Student: The target is a cytoplasmic protein from Gammaproteobacteria: MNRFFNELIDTHVKIEDWIGQGKGDLEALLSRFDRNFTMISINGHKLDYLTLEAFFQNNCGTKDGIKIVMDKMEILAEWSQGALVSYVERQILPHNIETLRHSTVLLTLEGDEVLWRHLHETPASE

The starting binder is a nanobody, numbered sequentially: QVQLVESGGGLVQTGGSLRLSCAASGRTFDVSGMGWFRQAPGKEREFVSSINGGGDKTFYANSVKGRFTISRDNAKNTVYLQMNSLKAEDTAVYYCAAVVEIDSRGTFGSVKLYWGQGTQVTVSS

The two are predicted to dock like this:
Amino acid sequence: MNRFFNELIDTHVKIEDWIGQGKGDLEALLSRFDRNFTMISINGHKLDYLTLEAFFQNNCGTKDGIKIVMDKMEILAEWSQGALVSYVERQILPHNIETLRHSTVLLTLEGDEVLWRHLHETPASE
Amino acid sequence: QVQLVESGGGLVQTGGSLRLSCAASGRTFDVSGMGWFRQAPGKEREFVSSINGGGDKTFYANSVKGRFTISRDNAKNTVYLQMNSLKAEDTAVYYCAAVVEIDSRGTFGSVKLYWGQGTQVTVSS
């Protein structure tokens, strides 16, 4: 599997474990993100690295039962030091609570490491 | 909106102690956590410590573990940072932050940080 696809899957597994069960290593999870990381969330709100860090600290095990399903990963552009990747993400919580989103992520390479540089999420219909 | 007022900064010698306080007021109902960040001259603001709304989970930067202790008084909407064994590298402006969750639907959810005005901590050798 493509190294960028592996990074997306691995990070979402760790996020699911952290926010769902309160398990994992927060510093290791945060190290996947560039210090200049930015994001547009599903509701159009902007986040930066400090806001992301605060989110994880305050969401250790707060979403019990969450499942994160990744689909349709596609390399939109790739160059020697990064890639732009699109994917679909379904989040499933108990009691028929689901969200679906189209996501586009800018991933960069720093040596052998893949870093999340920017993420844009848009709500998906149905 | 949440308003944050820090106090307790000052000048202290290496090895000394200080206790910072941060009182929150305004729309504190939505505050899901509070914490401390710091910024030294010429550096980016960095995380120091945080405590969640329930008070049962605390986090510390590796550089301060074992020396700093965060606590909160829920009745006063106030968090404290006890800083012991201070070093020259702890010199910075210390900012209180409040975490407000504005949407919990996403993987990362949407949160907003409210910042205090900062309090100067200077550790002289």

Tutor: All structures and outcomes here come from computation, not experiment.

Student: The first step puts valine in place of the binder's Arg105, in CDR3, which touches target Thr99 and hydrogen-bonds through its backbone to Arg101. Is predicted binding an improvement or a regression?

Tutor: A regression. Valine still touches Thr99, but the bond disappears, perhaps because a branched residue shifts the loop. The starting design remains the template, our best so far.

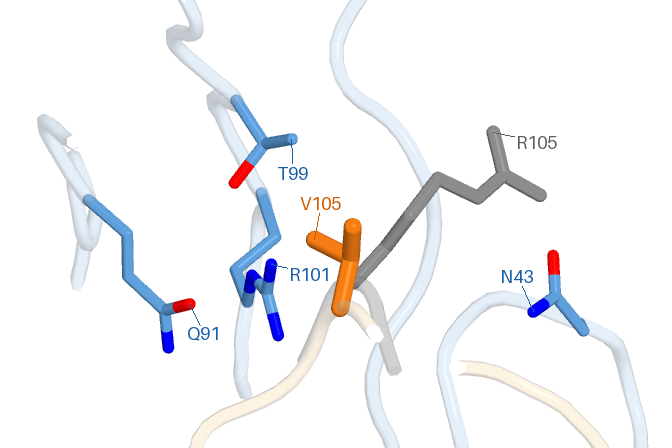
Valine (orange) in place of Arg105 (gray), with target Thr99 and Arg101 (blue). Here and below, any dashes link polar atoms that lie close in one sampled model; the text counts only contacts that most of the models share.

Student: CDR1's Gly33 grazes target Asn58. How does proline in its place alter modelled recognition?

Tutor: It worsens. Proline rests against Asn58, but contacts with target Trp18, Leu50 and Arg101 are lost, suggesting that its rigidity disturbs the wider fit.

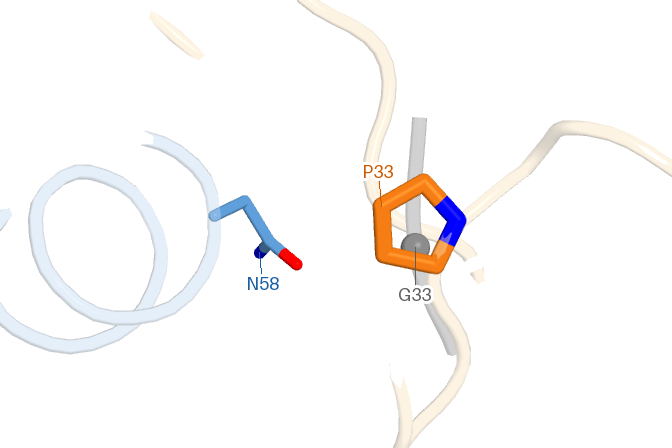
Proline in place of Gly33, with target Asn58.

Student: Is leucine in place of CDR3's Asp103, which lies against target Asn43, bad news for predicted binding?

Tutor: Yes, very bad. No reliable docked arrangement emerges. Leucine cannot hydrogen-bond through its side chain, which may matter beside this polar loop residue.

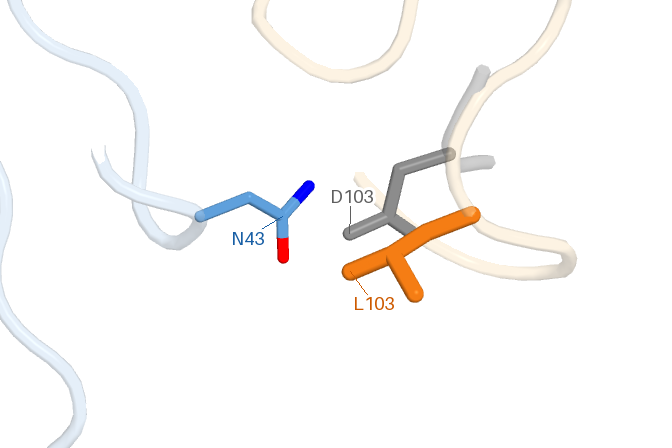
Leucine in place of Asp103, with target Asn43.

Student: Now valine in place of CDR2's Ser50, which hydrogen-bonds to target Gln57, and tyrosine in place of CDR3's Ser110, which bonds to target Ser41 and touches His45. Is the binder improved?

Tutor: It appears not; predicted binding worsens. Valine touches Gln57 and tyrosine meets target Ile42. Both serines' bonds vanish, though binder Ser32 gains one to target Asn58. Neither edit can be blamed alone.

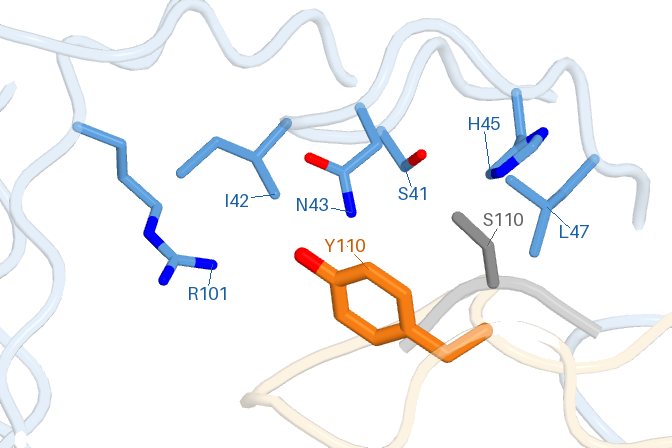
Tyrosine in place of Ser110, with target Ser41, Ile42 and His45.

Student: CDR3's Leu113 sits against target Leu50 and Thr51. With histidine in its place, would predicted binding be better or worse?

Tutor: Far worse than the template, with no dependable placement on the target. A flat ring probably fits this helix surface less well than leucine's branched chain.

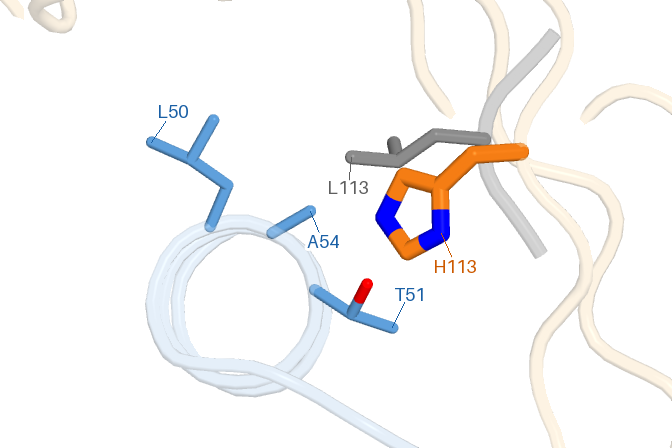
Histidine in place of Leu113, overlaid on the earlier pose, with target Leu50, Thr51 and Ala54.

Student: Is leucine alone in place of binder Ser50, Gln57's hydrogen-bond partner, a predicted improvement or regression?

Tutor: An improvement, and the new template. Leucine covers target Ala54 as well as Gln57, and binder Ser32 bonds to target Asn58. Bonds to target Gln57, Lys63 and Glu89 go, but the longer nonpolar reach along the helix seems to outweigh that.

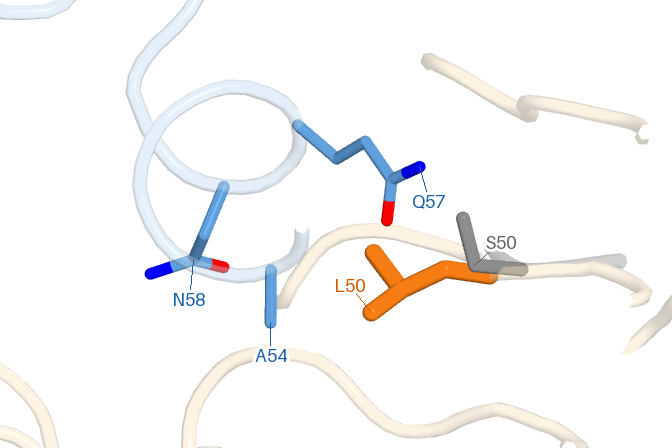
Leucine in place of Ser50, with target Ala54, Gln57 and Asn58.

Student: In CDR3, take threonine in place of Gly106, which has no stable contact, and aspartate in place of Lys112, which brushes target Thr51. How does modelled recognition change?

Tutor: It improves, and both edits join the template. Threonine hydrogen-bonds to target Ser41 and touches Ile42, while aspartate skims His45 and Thr51. Binder Phe108 also reaches target Leu47, and Gly109's backbone bonds to Ser41. The loop seems better seated, though the credit cannot be divided.

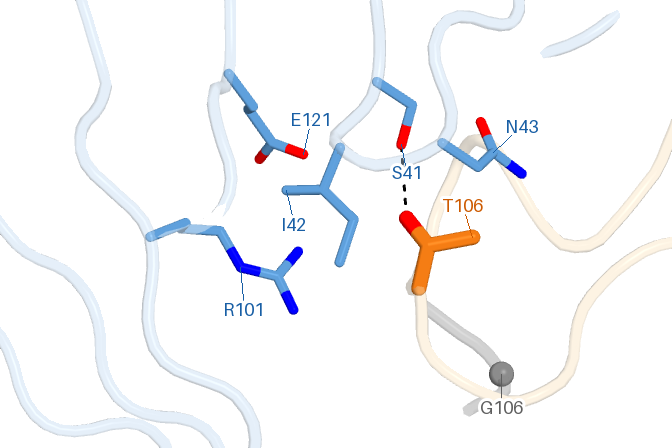
Threonine in place of Gly106, the old binder overlaid on the new pose, with target Ser41 and Ile42.

Student: Binder Asp103 now hydrogen-bonds to target Asn43. Is threonine in its place bad news for predicted binding?

Tutor: Yes, severely so. Threonine makes no lasting contact. Since leucine also fares badly, the site probably needs aspartate's particular shape and carboxylate, rather than just any polar group.

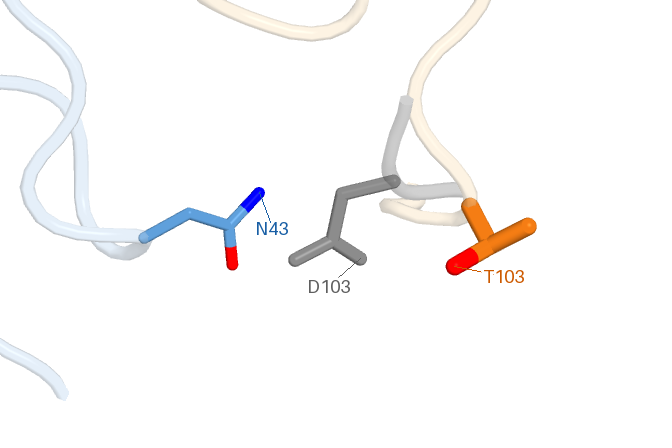
Threonine in place of Asp103, with target Asn43.

Student: CDR3's Gly109 bonds through its backbone to target Ser41 and Asn43. Is the binder improved by glutamate in its place?

Tutor: It appears not; predicted binding weakens. Glutamate only brushes target Phe55 and Lys63. Those backbone bonds go, as do Asp103's bond and some of binder Phe108's packing. A side chain likely prevents the loop's close approach.

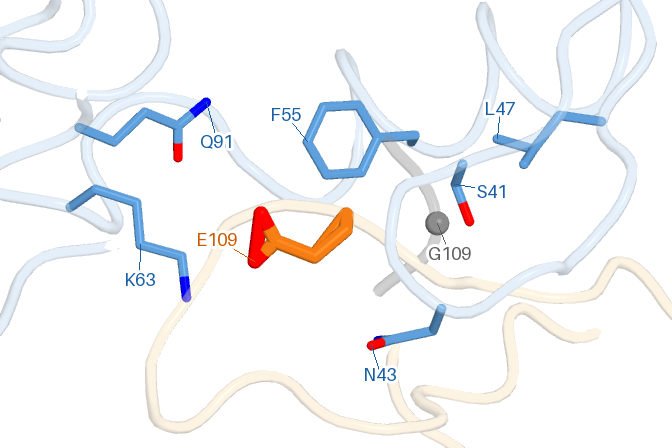
Glutamate in place of Gly109, with target Ser41, Asn43, Phe55 and Lys63.

Student: CDR2's Phe59 contacts target Trp18, Leu26 and Gln57. Would tyrosine in its place be expected to bind better or worse?

Tutor: Much worse. Tyrosine bonds to Gln57's backbone and touches target Cys60, but leaves Trp18 and Leu26. Its hydroxyl apparently draws the ring off a valuable hydrophobic patch.

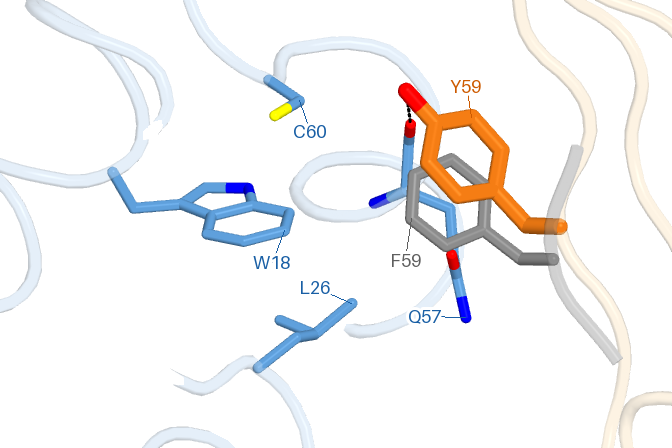
Tyrosine in place of Phe59, with target Trp18, Leu26, Gln57 and Cys60.

Student: CDR3's Thr107 hydrogen-bonds to target Gln91. Is isoleucine in its place a predicted improvement or regression?

Tutor: An improvement, so the template takes it. Isoleucine nestles against target Ile19, Gln91 and Leu93, and binder Gly53 gains a backbone bond to target Asn58. It keeps threonine's branching while presumably suiting these greasy neighbours better.

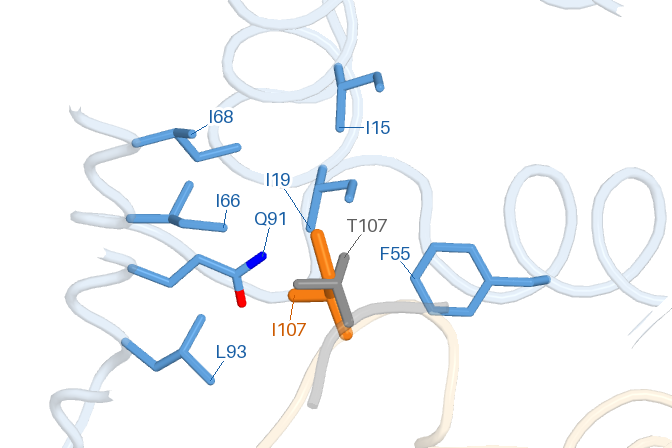
Isoleucine in place of Thr107, with target Ile19, Gln91 and Leu93.

Student: Next come proline in place of that Ile107 and leucine in place of binder Phe108, which lies among target Ile15, Met39, Leu47, Leu52, Phe55 and Phe56. What happens to modelled recognition?

Tutor: It worsens sharply. Proline makes only glancing contact, leucine retains just Phe55, and the loop's bonds to target Ser41 and Asn43 break. The pair probably underfills the pocket and reshapes the loop; their separate effects are unknown.

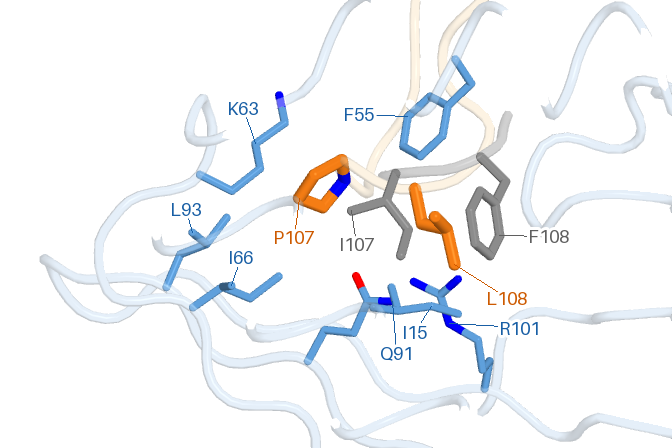
Proline in place of Ile107 and leucine in place of Phe108, with target Ile15, Phe55, Gln91 and Leu93.

Student: Is aspartate in place of CDR1's Ser32, which hydrogen-bonds to target Asn58, bad news for predicted binding?

Tutor: Yes. Aspartate hardly reaches Asn58, and CDR3 trades contacts with target Asn43, His45 and Leu93 for others. A small, neutral hydroxyl seems to fit better.

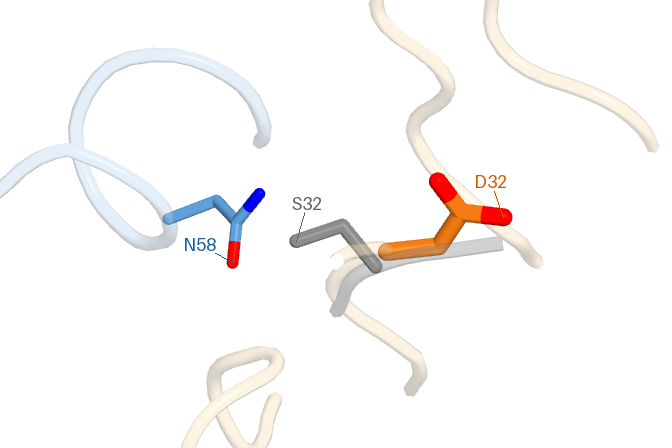
Aspartate in place of Ser32, with target Asn58.

Student: Consider histidines in place of binder Gly109, backbone-bonded to target Ser41 and Asn43, and Val111, which touches target Phe55 and bonds through its backbone to His45. Is the binder improved?

Tutor: Apparently not; predicted binding falls steeply. His109 leans on Ser41 and target Leu47, His111 only skims the helix, and those backbone bonds disappear. Crowding is plausible, although neither edit is isolated.

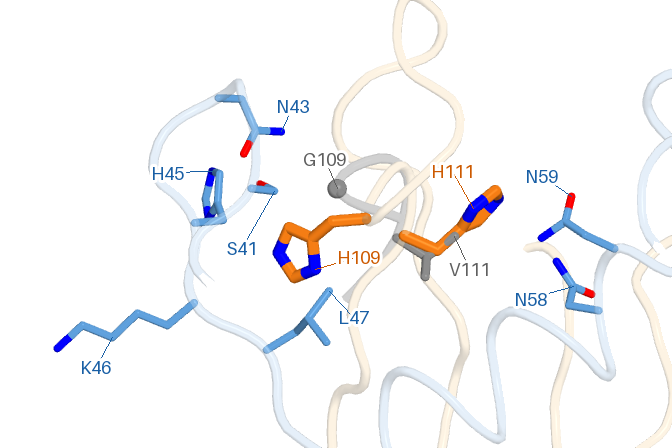
Histidines in place of Gly109 and Val111, with target Ser41, Asn43, His45 and Leu47.

Student: CDR3's Ile102 rests on target His45. Would asparagine in its place give better or worse predicted binding?

Tutor: Far worse. Asparagine finds no stable partner, and binder Phe108 loses target Ile15, despite new bonds from binder Glu101. Nonpolar contact with the histidine ring may steady the loop.

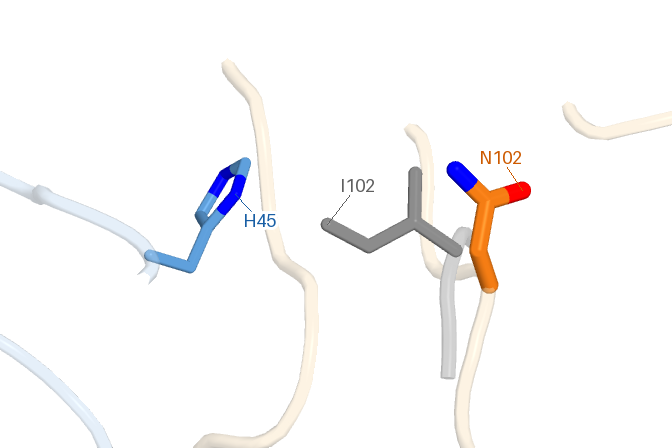
Asparagine in place of Ile102, with target His45.

Student: Binder Leu113 now touches target Leu50, Thr51 and Ala54. Is phenylalanine in its place a predicted improvement or regression?

Tutor: A large regression. It touches the same residues, so local contacts don't explain this. Elsewhere, contacts with target Leu47 and Leu93 slip. As with histidine, a ring may sit awkwardly here.

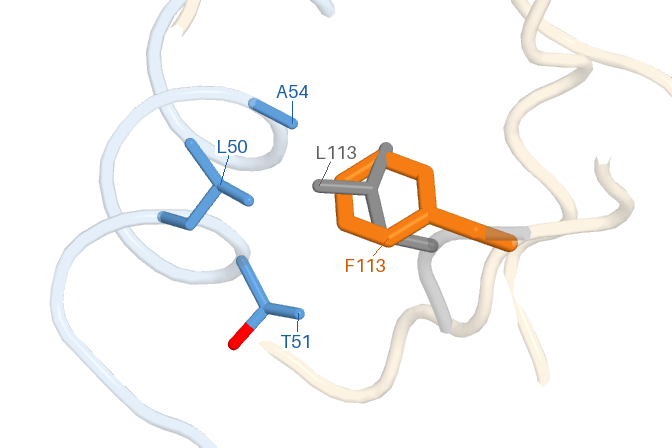
Phenylalanine in place of Leu113, with target Leu50, Thr51 and Ala54.

Student: Which design is best overall?

Tutor: The template carrying Leu50, Thr106, Ile107 and Asp112, predicted to bind far better than the start: QVQLVESGGGLVQTGGSLRLSCAASGRTFDVSGMGWFRQAPGKEREFVSLINGGGDKTFYANSVKGRFTISRDNAKNTVYLQMNSLKAEDTAVYYCAAVVEIDSRTIFGSVDLYWGQGTQVTVSS

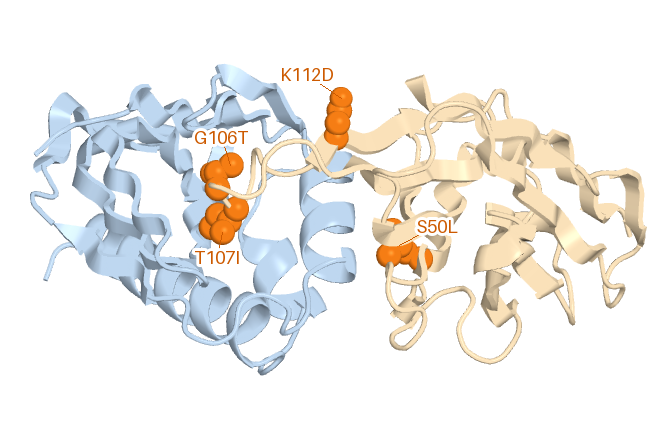
The final complex, target pale blue and binder pale orange, with changed side chains as orange spheres.

Student: What does this target want from a binder?

Tutor: The predictions favor well-fitted hydrophobic side chains. In CDR3, Ile107 meets target Ile19 and Leu93, while Phe108 fills the pocket around Met39 and Phe55. Binder leucines at 50 and 113 cover the helix around target Ala54, Phe59 covers target Trp18 and Leu26, and Ile102 rests on target His45.

They also favor specific polar contacts: binder Asp103 with target Asn43, Ser32 with target Asn58, and Gly109's backbone with target Ser41 and Asn43. Binder Thr106 and Asp112 are supported only as a pair.

In the binder, they argue against side chains at 109, rings at 113, proline at 33, valine at 105, aspartate at 32, and added polarity at 59 or 102. A new hydrogen bond is not expected to be worth displacing good hydrophobic packing.